Researcher: The surface this nanobody covers, on an archaeal DUF4258 domain-containing protein, is a patch of strands flanked by helices.
The target is: MIINEVSIRNPIKKKLRFKHGINEEEINEVLLNNKPIFKKSRGLYLSIGFKQKYLTIIFSYDKINKMANIITAYPSSKWQINLYKEMKK
The starting binder, numbered sequentially rather than by an antibody scheme, is: QVQLVESGGGLVQPGGSLRLSCVASGFTSILVPMNWFRQAPGKEREFVAGVLVFFNQIYYADSVKGRFTVSRDDAKNTVYLQMNSLKPEDTGVYYCKRIDILSDESLWGQGTQVTVSS

Structure prediction before any mutation:
Amino acid sequence: MIINEVSIRNPIKKKLRFKHGINEEEINEVLLNNKPIFKKSRGLYLSIGFKQKYLTIIFSYDKINKMANIITAYPSSKWQINLYKEMKK
Amino acid sequence: QVQLVESGGGLVQPGGSLRLSCVASGFTSILVPMNWFRQAPGKEREFVAGVLVFFNQIYYADSVKGRFTVSRDDAKNTVYLQMNSLKPEDTGVYYCKRIDILSDESLWGQGTQVTVSS
Repeated sequence: MIINEVSIRNPIKKKLRFKHGINEEEINEVLLNNKPIFKKSRGLYLSIGFKQKYLTIIFSYDKINKMANIITAYPSSKWQINLYKEMKK
Repeated sequence: QVQLVESGGGLVQPGGSLRLSCVASGFTSILVPMNWFRQAPGKEREFVAGVLVFFNQIYYADSVKGRFTVSRDDAKNTVYLQMNSLKPEDTGVYYCKRIDILSDESLWGQGTQVTVSS
């Protein structure tokens, strides 16, 4: 999967920043630069990646613009981090 | 606005089986994981299993792998924990936990007691 751009609507951006301490830059870094894992189900993608902390990011994907439209993100649970590490070995 | 209710606990002999249920009422997000935890007397809550239904992610603590199985019934908004080959070490109060999508706070059920004893 190639992602050239990340899009986050303002209400989601505010929620992620305020509730989880996650800014747009962290999401961009994980999806664009830090080689996260990806899982697809029913038209959505889940990614787990690291930038200062492990993030679980859920998005829809626009194939034409190669754009990830962020639906939600949160700090990964310990078991999700373990899944990520198992897949990276 | 979301309530979690565990049920299915009880007294069982070693080697026996129980099936726990976690029923969620109210609006829940299928994009947020649910976890099973347990707490033995005098100990901290211990992770048992995690599930993210939408992406079919399931993860078990090493101490329960091969003995415990998570499943779901989406029509009933229920997640199950099938516990087989139970040991005295599995004794404790079992809780389900998830994040409330509106408040982003952790939601815990009231717990259900599981006792494995001769």

Modeller: Structures and outcomes alike are computed, not measured, with each effect drawn from comparing predicted interfaces. The target's strands present L44, L46 and I58, with K39 to R42 alongside. Its helices offer W79 and L83 in one region and K15, K19 and H20 in another. Each variant is compared with the template, the best design so far.

Researcher: How does Q57I, in CDR2, stack up against the starting design?

Modeller: Ahead on predicted binding, so it becomes the template. Both side chains lie against target K39 and W79, but isoleucine probably suits the ring and the lysine's carbon chain better than an amide does. Binder Y59 also reaches target E86.

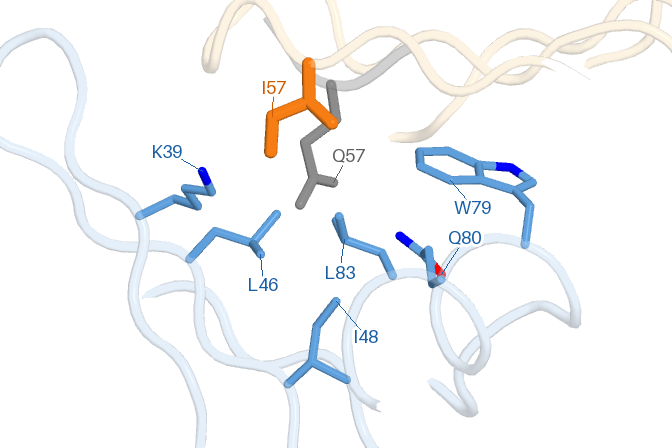
Q57I near target K39, W79 and L83, with the old side chain gray, the new one orange and target residues blue. Each close-up shows one of several predicted models, with close polar atoms joined by dashes; some don't hold up in repeat predictions, and the text doesn't count them.

Researcher: Would you expect F55R, also in CDR2, to destabilise the complex?

Modeller: Yes, the predicted loss is large, and the binder cannot be placed reliably. F55 nestles among target L44, Y45, L46 and I58, beside K39 and K40. Arginine would bring positive charge into a greasy site bordered by lysines.

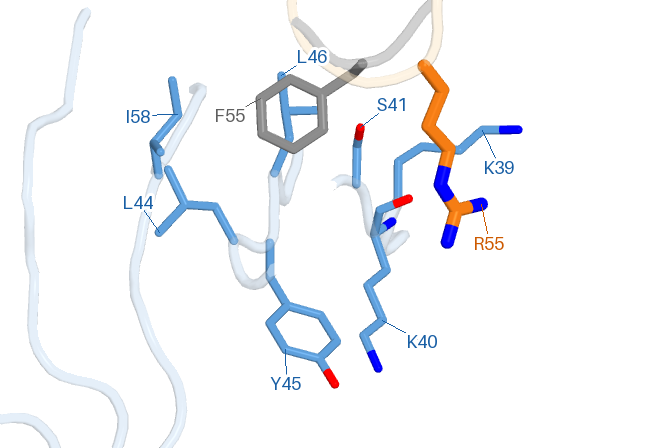
F55R laid onto the earlier pose, among target K39, K40, L44, L46 and I58.

Researcher: Is G50Y/D104Q a better binder, worse or equivalent?

Modeller: Predicted to be far worse, with no trustworthy pose. G50 in CDR2 grazes target W79, and D104 in CDR3 rests against target H20. A ring may not fit at 50, or losing the acid near the lysines may hurt.

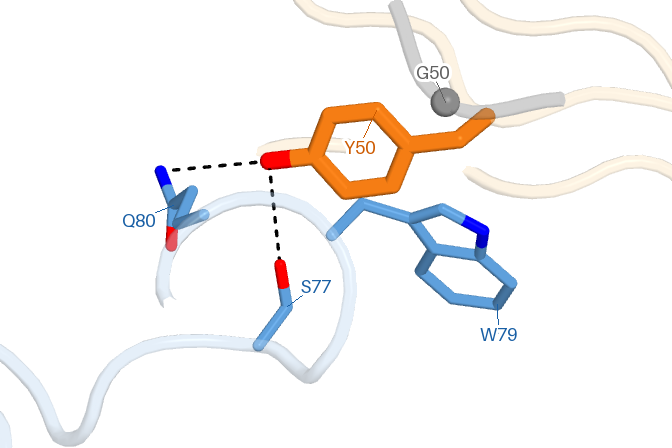
G50Y beside target S77, W79 and Q80.

Researcher: How would you categorise N35D/L102I for affinity?

Modeller: Neutral in the prediction, so the template stays. In CDR1, aspartate preserves the asparagine's hydrogen bond to target W79. In CDR3, L102's backbone hydrogen bond to target K19 gives way to a glancing contact, at no evident net cost.

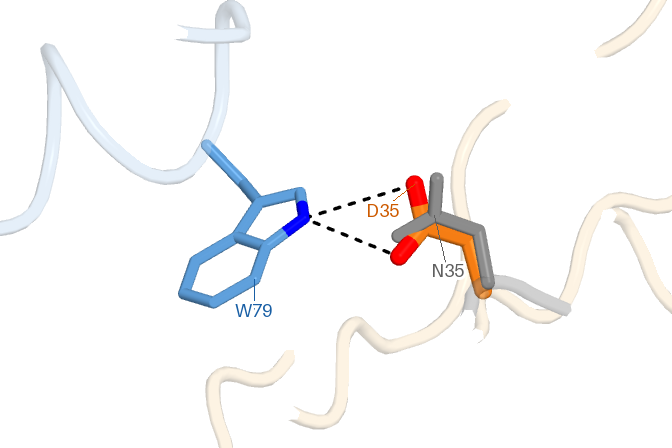
N35D beside target W79.

Researcher: What does L52M/V53Q, in CDR2, mean for binding?

Modeller: Enhanced predicted binding, and both swaps enter the template. M52 touches target L46 and W79 as leucine does, while either residue at 53 only brushes target R42. Flexible methionine may fit more snugly, though the contacts don't show why the pair helps.

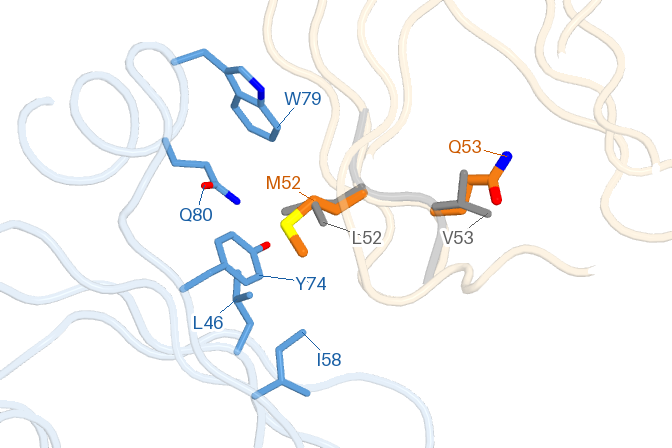
L52M/V53Q with target L46, I58, Y74, W79 and Q80.

Researcher: Rank the reversal Q53V against the template.

Modeller: They look equivalent in predicted strength, and Q53 stays. Valine gives up the faint contact with target R42. Since this variant retains M52, the previous gain probably comes from the methionine.

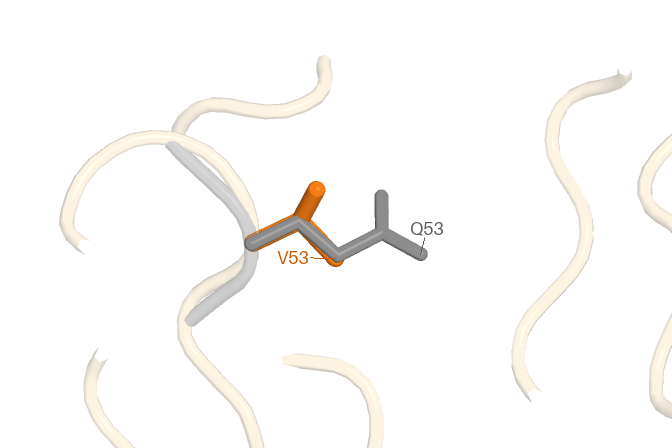
Q53V, with no target residue close enough to draw.

Researcher: How does L31T/Y59H compare?

Modeller: Far behind on predicted binding. In CDR1, L31 leans on target L44, which threonine hardly reaches. In CDR2, Y59 spans target W79, N82, L83 and E86, hydrogen bonding to the last, whereas histidine holds only W79. Either loss could matter.

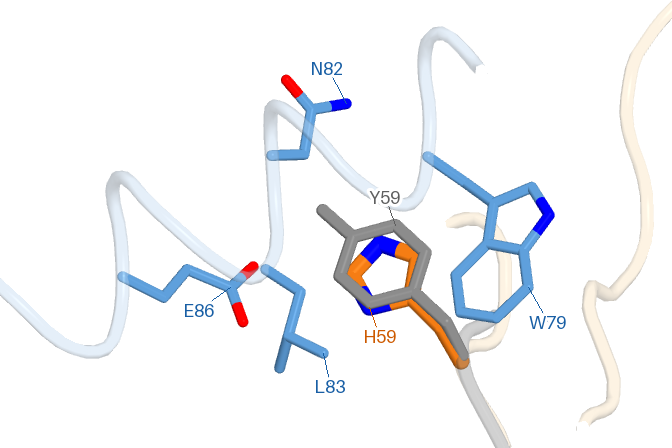
Y59H with target W79, N82, L83 and E86.

Researcher: Is F54I/D104E likely to destabilise the complex?

Modeller: Yes, it is predicted to be less stable. In CDR2, F54 covers target S41, R42 and L44, with backbone hydrogen bonds to S41 and R42. Isoleucine retains just the S41 bond. E104 gains a salt bridge to target K15, so the lost packing seems the likelier cause.

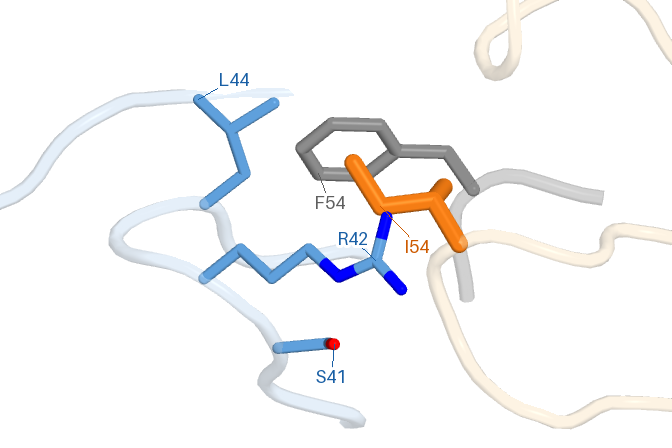
F54I with target S41, R42 and L44.

Researcher: Evaluate L102I alone.

Modeller: Equivalent in the prediction, and it is not kept. In this template, neither side chain makes lasting contact with the target.

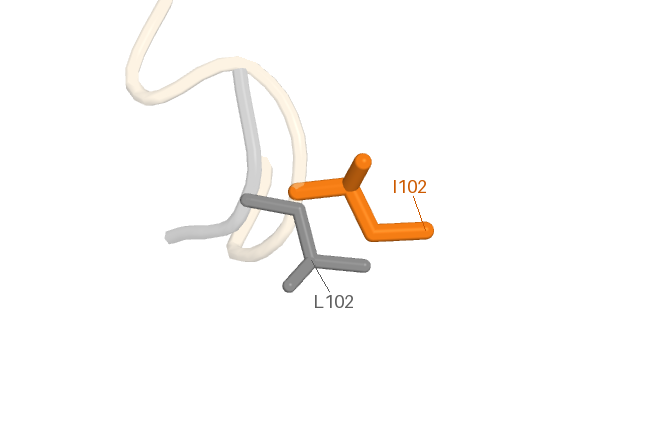
L102I, with no target residue within drawing range.

Researcher: Which affinity category does F55Y/I101W fall into?

Modeller: Strongly affinity-reducing by prediction, with no dependable pose. Tyrosine would push a hydroxyl into F55's hydrophobic site. In CDR3, I101's backbone hydrogen bonds to target K15, and tryptophan's bulk might disturb that loop. The effects can't be separated.

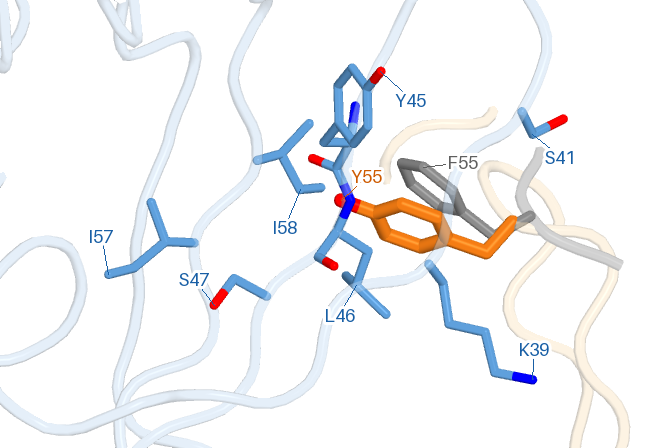
F55Y laid onto the earlier pose, near target K39, S41, Y45, L46 and I58.

Researcher: Summarise the consequence of P33D/L102I/D104E.

Modeller: Binding is predicted to improve, and all three join the template. Position 33 in CDR1 remains marginal to target W79 and Q80. I102 now meets target T72 and makes a backbone hydrogen bond to K15. E104 keeps target K19 and H20 and adds a salt bridge to K15, plausibly through its longer reach. Binder K65 also pairs with target E86. No single swap can take the credit.

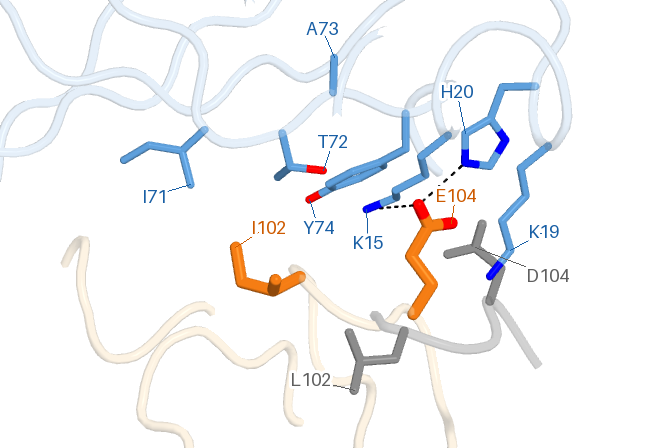
D104E and L102I with target K15, K19, H20, I71, T72 and Y74.

Researcher: Which binds more strongly, G50I or the template?

Modeller: The template, as predicted. Isoleucine presses on target W79 where glycine only skims it, but binder N35 loses its hydrogen bond to W79 and F55 loses target I58. The added bulk seems to displace its neighbours.

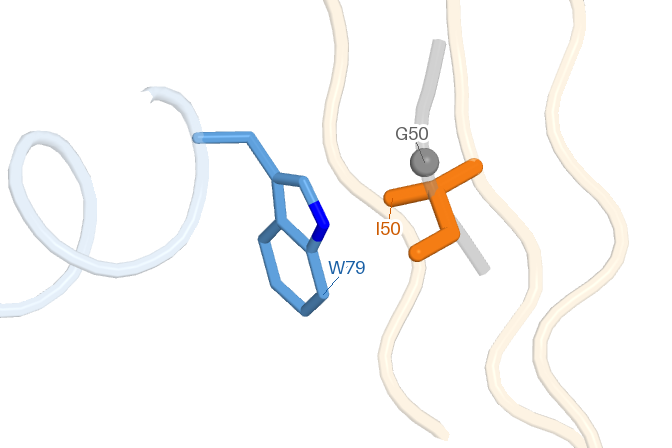
G50I beside target W79.

Researcher: How does Y59S stack up?

Modeller: Far behind in predicted binding. Serine still touches target W79 but loses N82, L83 and the hydrogen bond to E86. This lone swap suggests that tyrosine's reach along the helix matters, consistent with the histidine variant.

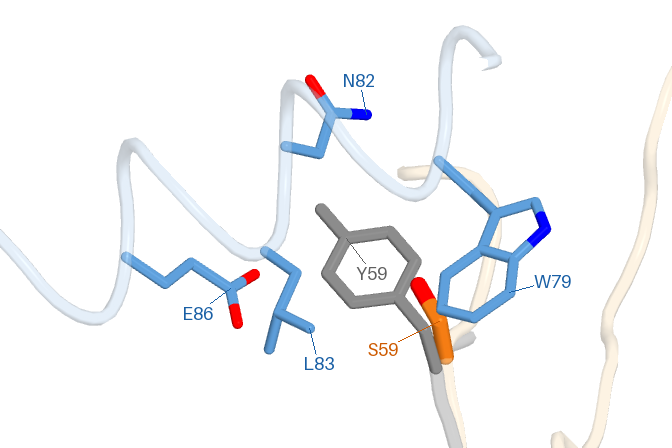
Y59S with target W79, N82, L83 and E86.

Researcher: Would you expect G50M/F54Y/F55L to destabilise the complex?

Modeller: Yes, the computed loss is large. M50 leans on target W79, and N35's hydrogen bond disappears again. Y54 shifts from target R42 and L44 to L46, and L55 retains only K39. CDR2 appears to slip from its seat, though the blame can't be divided.

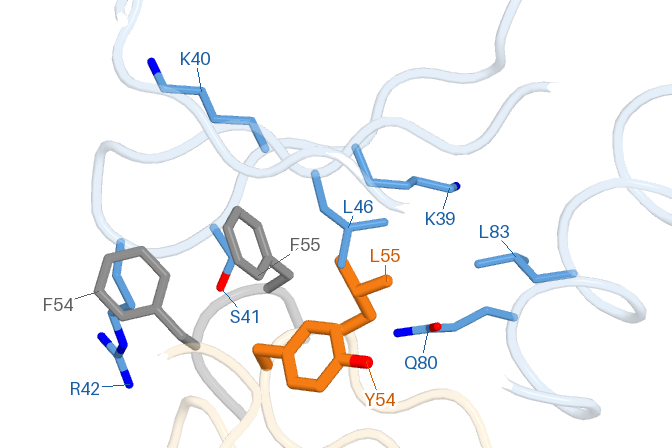
F55L and F54Y near target K39, S41, R42 and L46.

Researcher: Better, worse or equivalent for F54L/S103T?

Modeller: A better predicted binder, and the new template. L54 still covers target S41, R42 and L44, though without the backbone bond to R42. In CDR3, T103 keeps serine's backbone hydrogen bond to target K19. Binder I30 gains target R42 and I102 gains I71, while other contacts fade, so the benefit may lie in an overall reseating.

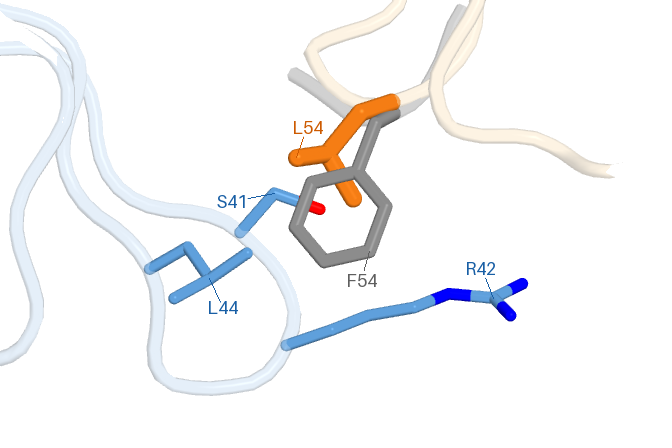
F54L with target S41, R42 and L44.

Researcher: Categorise S29I/V32S/S106T.

Modeller: Predicted to be affinity-neutral, so none is kept. Positions 29 and 32 in CDR1 and 106 in CDR3 have no persistent contact with the target before or after.

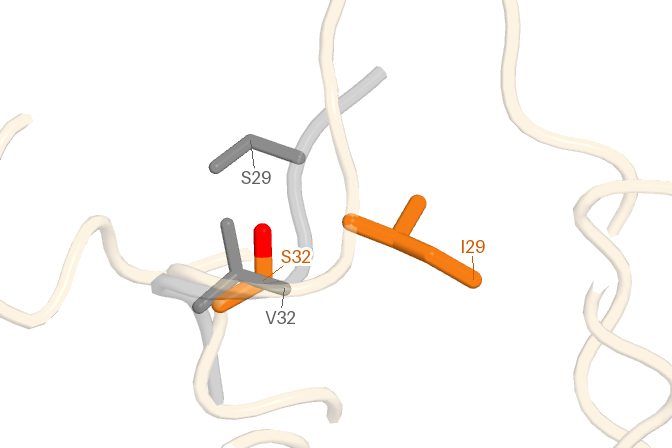
S29I and V32S, with no target residue near enough to draw.

Researcher: What is the consequence of L54F/I101Y?

Modeller: Reduced predicted binding. F54 regains the backbone bond to target R42, and Y101 trades target I58 for Y74 and a backbone bond to T72. Meanwhile I30 loses target R42, and F55 loses K39 and K40. The new bonds apparently don't compensate, but neither swap is isolated.

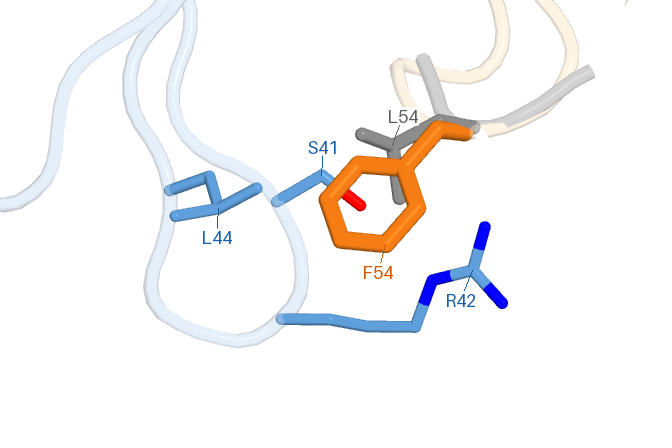
L54F with target S41, R42 and L44.

Researcher: Rank S29I/I58K against the template.

Modeller: The template is predicted to bind more strongly. Neither S29 nor the binder's own I58, in CDR2, engages the target, and nor do their replacements. The contacts don't explain the drop.

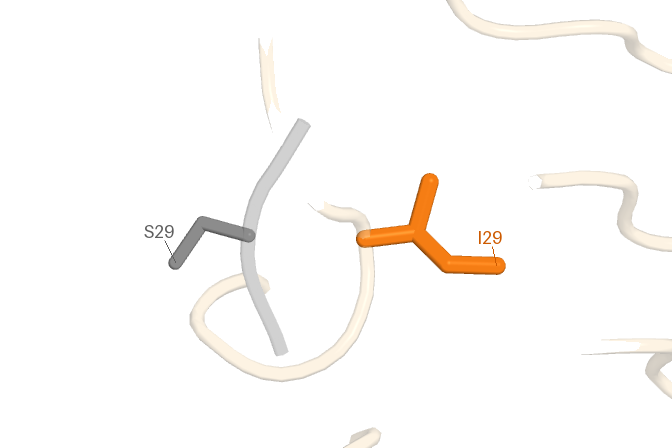
S29I, with no target residue in drawing range.

Researcher: And how does S29I alone compare?

Modeller: Behind on predicted binding, so I58K need not be the cause of the previous drop. Position 29 stays clear of the target, while L54's contacts with target S41 and R42 shift. Any effect is presumably indirect, and it is not apparent alongside V32S/S106T.

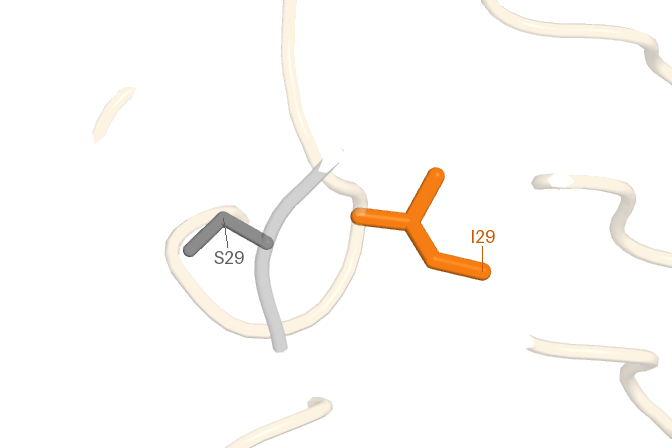
S29I alone, with no target residue close enough to show.

Researcher: Which design is best overall?

Modeller: The one carrying P33D/L52M/V53Q/F54L/Q57I/L102I/S103T/D104E. It is predicted to bind far better than the start, with a confidently modelled interface.
Its sequence is: QVQLVESGGGLVQPGGSLRLSCVASGFTSILVDMNWFRQAPGKEREFVAGVMQLFNIIYYADSVKGRFTVSRDDAKNTVYLQMNSLKPEDTGVYYCKRIDIITEESLWGQGTQVTVSS

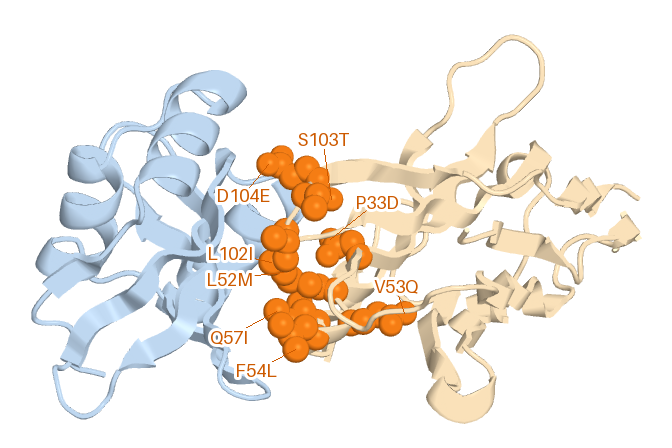
The final complex, with the target pale blue, the binder pale orange and side chains that differ from the start as orange spheres.

Researcher: So what does this target want from a binder?

Modeller: The predictions favor a largely hydrophobic CDR2. That means phenylalanine at 55 against target L44, Y45 and L46, methionine at 52 between L46 and W79, isoleucine at 57 against W79 and L83, and tyrosine at 59 on that same helix. Leucine at 54 covers target S41, R42 and L44, although its benefit appears only together with T103.

In CDR3, they favor backbone hydrogen bonds from 102 and 103 to target K15 and K19, and an acid at 104 facing K19 and H20, with the caveat that these swaps help only in combinations.

They disfavor positive charge at 55, a small residue at 59 and added bulk at 50. Variants with tyrosine or leucine at 55, or an aromatic at 101, also fare worse, though always with other swaps present. Position 53 tolerates valine or glutamine, but lying outside the interface doesn't make a position free to change, so serine is the safer choice at 29.